Researcher: The target is a SHOCT domain-containing protein from Bifidobacterium fermentum: MKRSVREDVVDALKPHKVNWSNKQTLLNLSESLSSNETVTALEYVRCHKDGGYLSLSNQRILFTGMAISISLSAMRISIPISTITSVDIRGRLLRSLYISTAGQSYEFTSLSESFAQCIVNAVSEHVPQTSSGPIDSADRLLKLKQLLDAGVLTQGEYEAKASVLKSAL

The starting binder is a nanobody: QVQLQESGGGLVQAGGSLRLSCAASGTDFSLATMGWYRQAPGKEREFVATIDRGGFPSYADSVKGRFTISRDNAKNTVYLQMNSLKPEDTAVYYCAVADAPQGGEAYWGQGTQVTVSS

The predicted pose of the binder on its target:
């Protein structure tokens, strides 16, 4: 089967944006998305010297730099919405979007107002995702077992702590 | 190569109107943010208006309600309709473009003189 650009990516490129394709970059973007992820807005922007697509999904903000060569890494930035602490828009002729997380910041330039507003709205409407889940509890149980095996925990300490984590599975 | 050609400046009495035009070439106009800036003698260049690729306008406070920026993508042209002109609007008006696909650099026209007499 031939590789194809995802339909949500195609739809996000529609009509208030000029649709010029770098097909390889759109294929790279499509393949980086999970099966339960949906792109809702997409615009060609710049990150410093690199041009590329800035995408808004239900989970994250993703920058996919224009590919120069398939065998060389292009710039890719993935910013889960849950990690964003602030968003700021500045500039007149060159509108810039500043995104901050704990200890990091990002700048994207040349955004339309409508796209910038989509980003701002998505961040302000974010409901924090729980960091605890079956996979997270399973990882902690494995770590507890490693500590037991190393002699750091007694059997009783291990069993008490493990029972709490097992109830979260 | 980006080129900007302004027109429509001139002499007008206070309370009058002018329409500035700026034709752009050498850039993908449909992706560009277009703008107008002005510079009076002895003063720094100041922001007047911008219009982004989606047609969203922004204005300096001093011109809100009197000036209207617009664009015609079929003609690769941005306009500034200036109404209720005041002597303090006297300046050289510069067209500007920011072109994201071409590196995000700002390019400027040579300017057109607007003179408002009292």
């Amino acid at each position: 089967m031939k590789r194809s650009v995802r339909e949500d990516v195609v739809d996000a490129l529609k009509p208030h944006k000029v649709n010029w394709s770098n097909k390889q970059t759109l294929l790279n973007l499509s393949e980086s998305l999970s099966s339960n992820e949906t792109v809702t807005a997409l615009e060609y922007v710049r990150c410093h010297k690199d041009g590329g697509y800035l995408s808004l999904s239900n989970q994250r903000i993703l920058f996919t730099g224009m590919a120069i060569s398939i065998s060389l890494s292009a710039m890719r930035i993935s910013i889960p919405i849950s990690t964003i602490t602030s968003v700021d828009i500045r500039g007149r002729l060159l509108r810039s979007l500043y995104i901050s997380t704990a200890g990091q910041s990002y700048e994207f330039t040349s955004l339309s107002e409508s796209f910038a507003q989509c980003i701002v709205n998505a961040v302000s409407e974010h409901v924090p995702q729980t960091s605890s889940g079956p996979i997270d509890s399973a990882d902690r149980l494995l770590k507890l077992k490693q500590l037991l095996d190393a002699g750091v925990l007694t059997q009783g300490e291990y069993e008490a702590k493990a029972s709490v984590l097992k109830s979260a599975l | 190569q980006v080129q900007l050609q302004e027109s429509g400046g001139g002499l007008v009495q206070a309370g009058g109107s002018l329409r500035l035009s700026c034709a752009a070439s050498g850039t993908d106009f449909s992706l560009a943010t277009m703008g107008w800036y002005r510079q009076a003698p002895g003063k720094e260049r100041e922001f007047v208006a911008t219009i982004d690729r989606g047609g969203f306008p922004s204005y300096a406070d001093s011109v809100k309600g009197r000036f209207t920026i617009s664009r015609d993508n079929a003609k690769n042209t941005v306009y500034l309709q200036m109404n209720s002109l005041k002597p303090e609007d006297t300046a050289v008006y510069y067209c500007a473009v920011a072109d994201a696909p071409q590196g995000g650099e700002a390019y400027w026209g040579q300017g057109t003189q607007v003179t408002v007499s009292s």

Where do they meet?

Modeller: Numbering sequentially along each chain, the binder's Thr33, Thr50, Ala96 and Ala98 gather around Leu93 in a target loop. In CDR2, Asp52 forms a salt bridge with target Arg95, and Arg53 hydrogen-bonds to the target's backbone. All structures and binding effects here come from computed models of the complex, not from measurements.

Researcher: Take tryptophan in place of Leu31, tyrosine in place of Arg53 and leucine in place of Ala100. On the target, Leu31 touches Val18, Arg53 meets Glu43, Tyr44 and Ser110, and Ala100 grazes Tyr44, Arg46 and Ser110. Do these mutations reduce affinity?

Modeller: Yes, predicted affinity falls sharply. No reliable pose emerges, and the loss cannot be assigned to any one mutation.

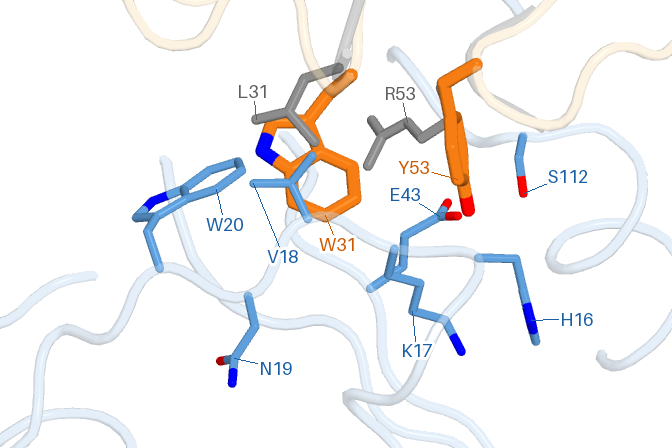
Tyr53 and Trp31 are overlaid on the starting pose near target Val18 and Glu43, with old side chains gray, new ones orange and target residues blue. Throughout, dashed lines are the polar contacts of just the one model drawn; the discussion ignores those that don't recur across predictions.

Researcher: Evaluate proline in place of Ala106, a CDR3 residue that brushes target Leu93.

Modeller: It probably matches the starting binder, which remains the working design. Proline rests more fully against Leu93, but that contact apparently adds little.

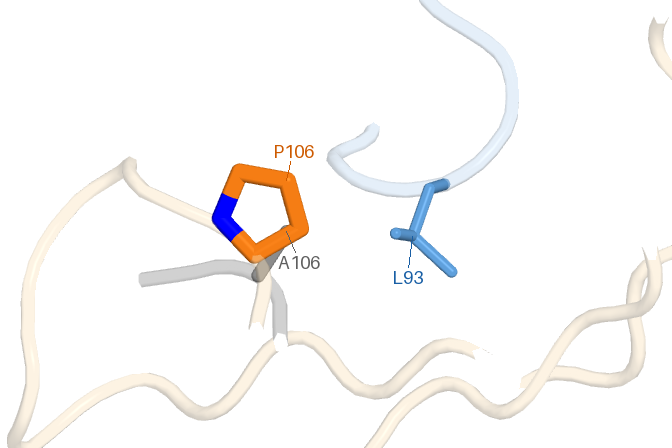
Proline replaces Ala106 beside target Leu93.

Researcher: Consider arginine in place of Ser30, isoleucine in place of Thr33 and arginine in place of Ala100. Ser30 has no steady partner, Thr33 meets target Leu93, and Ala100 skims the target around Arg46. Should this mutant bind worse?

Modeller: Yes, it is predicted to bind far worse, with no dependable placement. Crowding at Leu93 or repulsion from Arg46 could contribute, but neither is isolated.

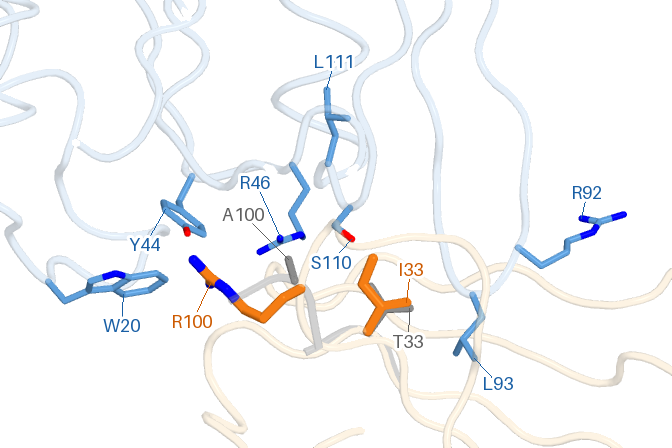
Arg100 and Ile33 are overlaid on the earlier pose near target Arg46 and Leu93.

Researcher: Does valine in place of Gly35, which only just reaches target Leu93 from CDR1, reduce affinity?

Modeller: Yes, the predicted drop is large, and the binding pose becomes uncertain. There may be no room for a branched side chain here.

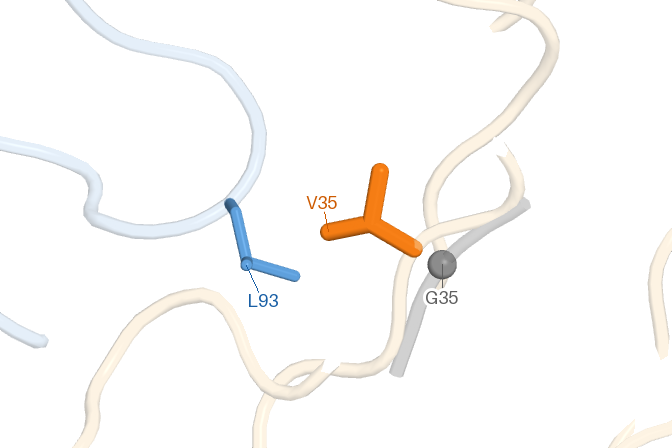
Valine in place of Gly35 is overlaid on the earlier pose beside target Leu93.

Researcher: Evaluate tyrosine in place of Thr33, the CDR1 residue lying against target Leu93.

Modeller: It probably underperforms the working design by a wide margin. No convincing complex appears, perhaps because the ring takes space that Leu93 needs.

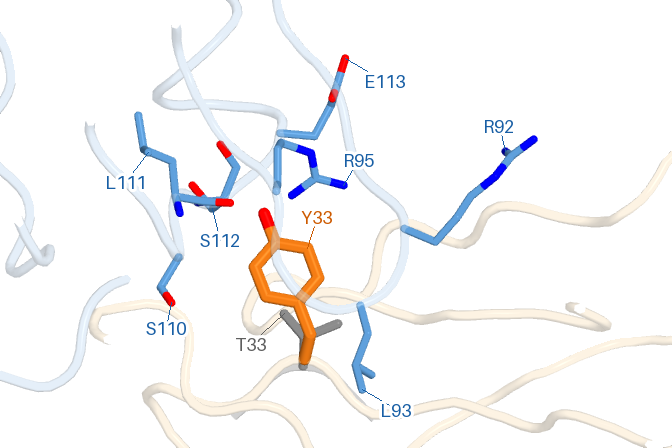
Tyrosine in place of Thr33 is overlaid on the earlier pose near target Leu93, Arg95 and Ser110.

Researcher: Should proline in place of Ala100 bind worse? The CDR3 alanine lightly touches target Tyr44, Arg46 and Ser110.

Modeller: No, it is predicted to bind better, and this becomes the working design. Proline settles against Tyr44 and Ser110, while its backbone hydrogen-bonds to Arg46. Its ring restricts backbone rotation and may hold CDR3 in a suitable shape.

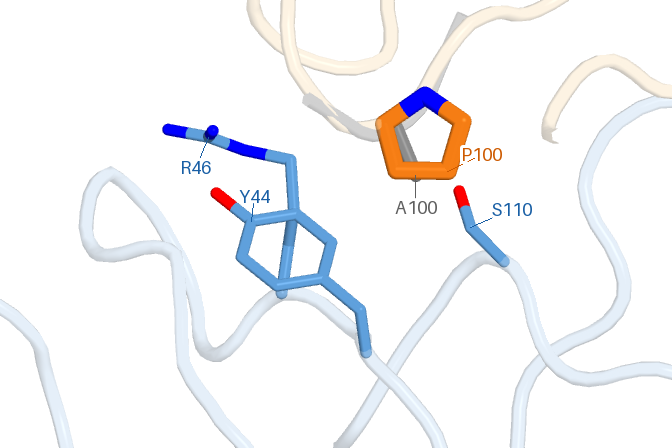
Pro100 is shown near target Tyr44, Arg46 and Ser110, with the old binder overlaid on the new pose.

Researcher: Does leucine in place of Met34, in CDR1 and scarcely touching target Leu93, reduce affinity?

Modeller: No, it raises predicted affinity and is kept. Leucine's contact is just as faint, but binder Thr50 regains the packing against target Arg92 seen in the starting design. The benefit may be indirect, through the nanobody's internal packing.

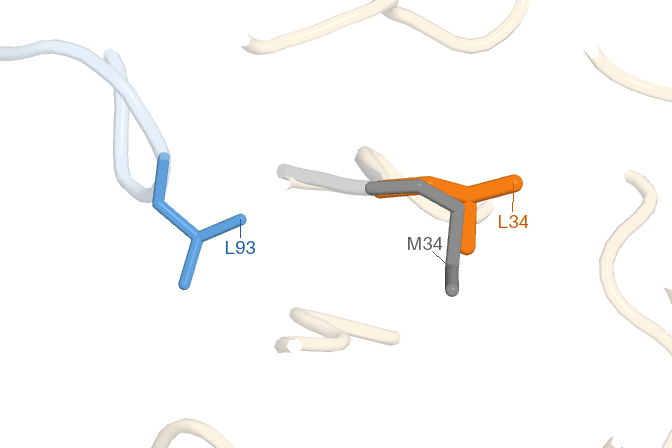
Leucine replaces Met34 near target Leu93.

Researcher: Evaluate tyrosine in place of Arg53, isoleucine in place of Gly103 and aspartate in place of Gly104. Arg53 now has a salt bridge to target Glu43 alongside its hydrogen bonds. Both CDR3 glycines graze target Arg46, and Gly104 also brushes Leu94.

Modeller: This probably falls far below the working design, and no pose is trustworthy. Tyrosine cannot make that salt bridge, though replacing flexible glycines could also matter.

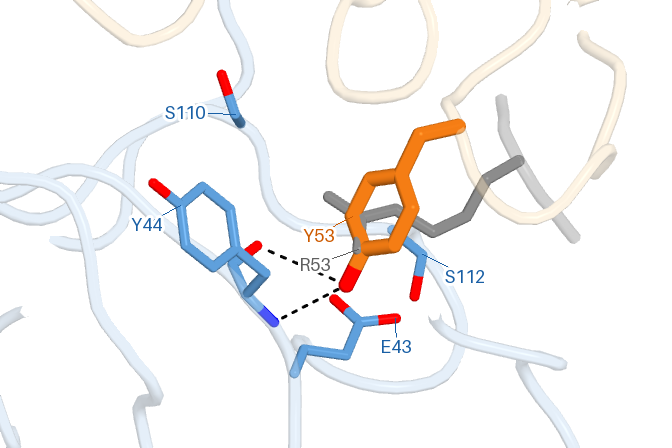
Tyrosine in place of Arg53 is shown with target Glu43, Tyr44, Ser110 and Ser112.

Researcher: Should glutamate in place of Ala96, which sits against target Leu93 from CDR3, weaken binding?

Modeller: Yes, much weaker binding is expected, and the nanobody finds no clear position. A longer, charged side chain is likely a poor neighbour for that hydrophobic leucine.

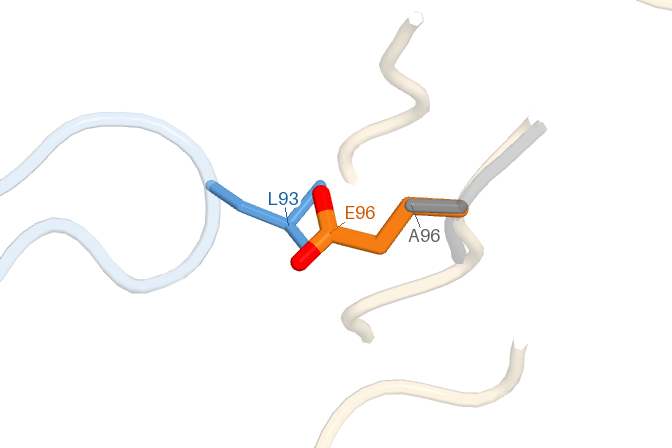
Glutamate in place of Ala96 is overlaid on the earlier pose beside target Leu93.

Researcher: Take aspartate in place of Ser30, isoleucine in place of Leu31 and asparagine in place of Gly104. On the target, Ser30 now grazes His16, Leu31 lies against His16 and Tyr44, and Gly104 skims Arg46 and Leu94. Does affinity fall?

Modeller: No, predicted affinity rises, and all three join the working design. Asp30 and Ile31 keep their predecessors' contacts. Asn104 packs against target Arg46 and Thr109 and hydrogen-bonds to the backbone of His48. Its amide suits that polar patch, but its contribution cannot be separated from the other two.

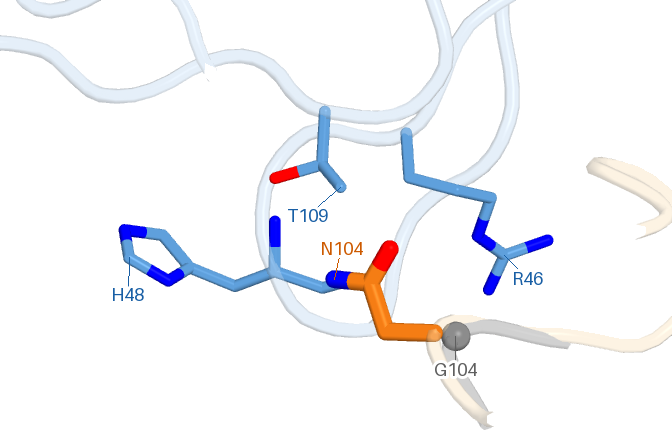
Asparagine replaces Gly104 near target Arg46, His48 and Thr109.

Researcher: Evaluate tryptophan in place of Gly103, which makes glancing contact with target Arg46.

Modeller: It probably underperforms badly. Tryptophan lies against target Arg46, Thr109 and Ser110, but binder Ala96, Pro101 and Asn104 lose their packing with Leu93, Tyr44 and Arg46, respectively. The bulky ring seems to gain its contacts by displacing the rest of CDR3.

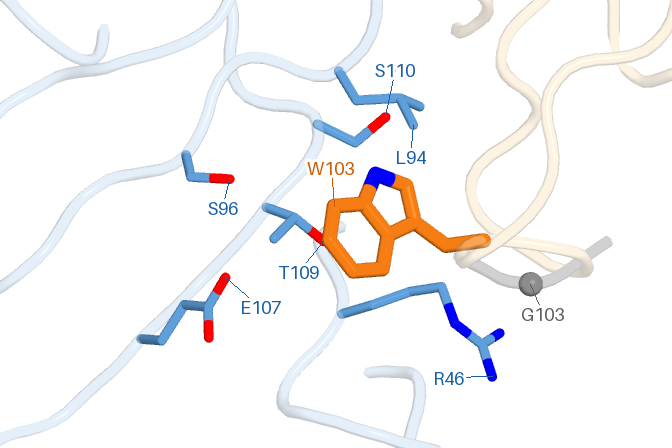
Tryptophan replaces Gly103 near target Arg46, Thr109 and Ser110.

Researcher: Should lysine in place of Arg53 bind worse? On the target, the arginine pairs with Glu43, touches Ser112 and hydrogen-bonds to the backbones of Tyr44 and Ser110.

Modeller: Yes, it is predicted to bind worse, so arginine stays. Lysine keeps all those interactions, so the contacts do not explain the loss. Arginine's broad, flat charged group may make them with better geometry.

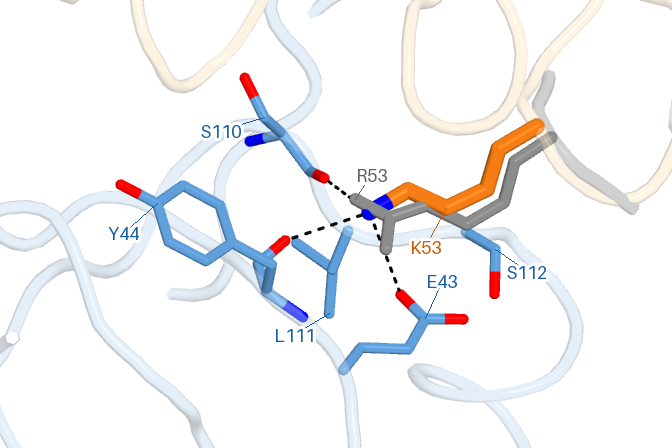
Lysine replaces Arg53 near target Glu43, Tyr44 and Ser110.

Researcher: Consider phenylalanine in place of Ile31, serine in place of Ala98 and leucine in place of Pro100. On the target, Ile31 contacts His16 and Tyr44, Ala98 meets Leu93 and Leu94, and Pro100 touches Tyr44, Arg46 and Ser110. Is affinity reduced?

Modeller: Yes, predicted affinity drops steeply, without a credible pose. Losing proline's rigidity, placing a hydroxyl beside two leucines or enlarging residue 31 could each be responsible.

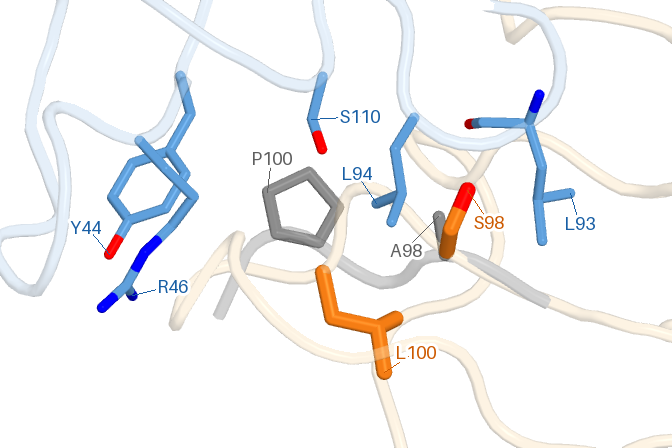
Leu100 and Ser98 are overlaid on the earlier pose near target Tyr44, Arg46, Leu93 and Leu94.

Researcher: Evaluate isoleucine in place of Thr33 and aspartate in place of both Asn104 and Glu105. On the target, Thr33 meets Leu93, Asn104 engages Arg46, His48 and Thr109, and Glu105 brushes Leu94.

Modeller: It probably does far worse than the working design, and its placement is unresolved. Ile33 and Asp104 each appear in another poor mutant, but never alone, so the cause stays open.

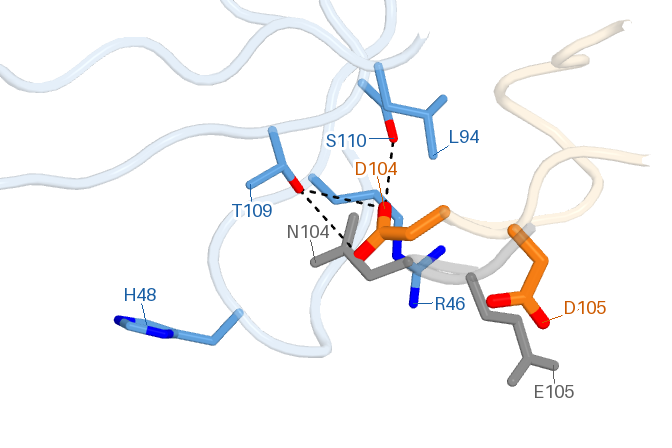
Asp104 and Asp105 are shown with target Arg46, His48, Leu94 and Thr109.

Researcher: Should tyrosine in place of Phe56, which leans on target Glu113 from CDR2, bind worse?

Modeller: No, predicted binding is about the same, and phenylalanine stays. Tyrosine also rests on Glu113, suggesting that the added hydroxyl makes little difference.

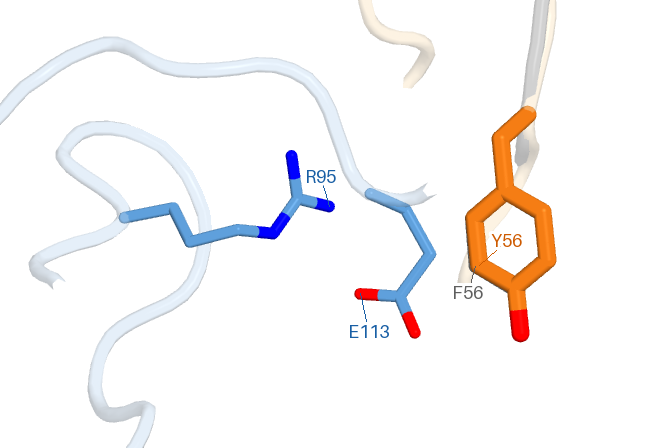
Tyrosine replaces Phe56 near target Arg95 and Glu113.

Researcher: Which design comes out best overall?

Modeller: The one carrying Asp30, Ile31, Leu34, Pro100 and Asn104, which has a confidently modelled interface and is predicted to bind far better than the starting nanobody: QVQLQESGGGLVQAGGSLRLSCAASGTDFDIATLGWYRQAPGKEREFVATIDRGGFPSYADSVKGRFTISRDNAKNTVYLQMNSLKPEDTAVYYCAVADPPQGNEAYWGQGTQVTVSS

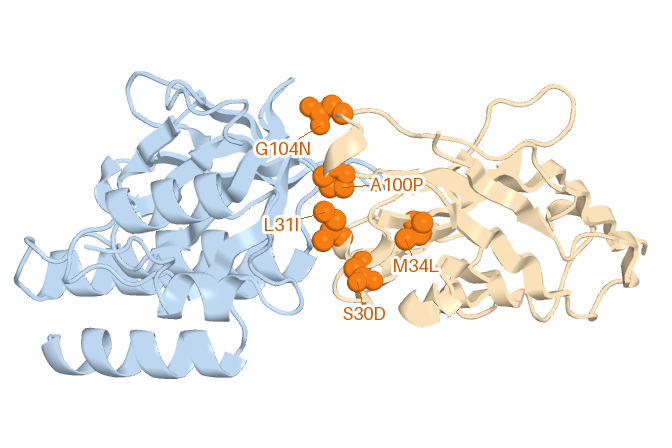
The final complex shows the target in pale blue, the binder in pale orange and the changed side chains as orange spheres.

Researcher: What does this target want from a binder?

Modeller: The predictions favor small, uncharged side chains around target Leu93: binder Thr33, Gly35, Thr50, Ala96 and Ala98, with leucine preferred to methionine at 34. In CDR2, they retain Asp52 opposite target Arg95, prefer arginine at 53 opposite Glu43, and accept phenylalanine or tyrosine at 56.

They also favor proline at 100 against target Tyr44, Arg46 and Ser110. Asn104 by target His48, Ile31 against His16 and Tyr44, and Asp30 are supported only as a group.

They argue against bulk at binder positions 33, 35 and 103, a long acidic side chain at 96, and even lysine at 53. Compact residues that preserve the fit around Leu93 fare better than large ones that disturb it.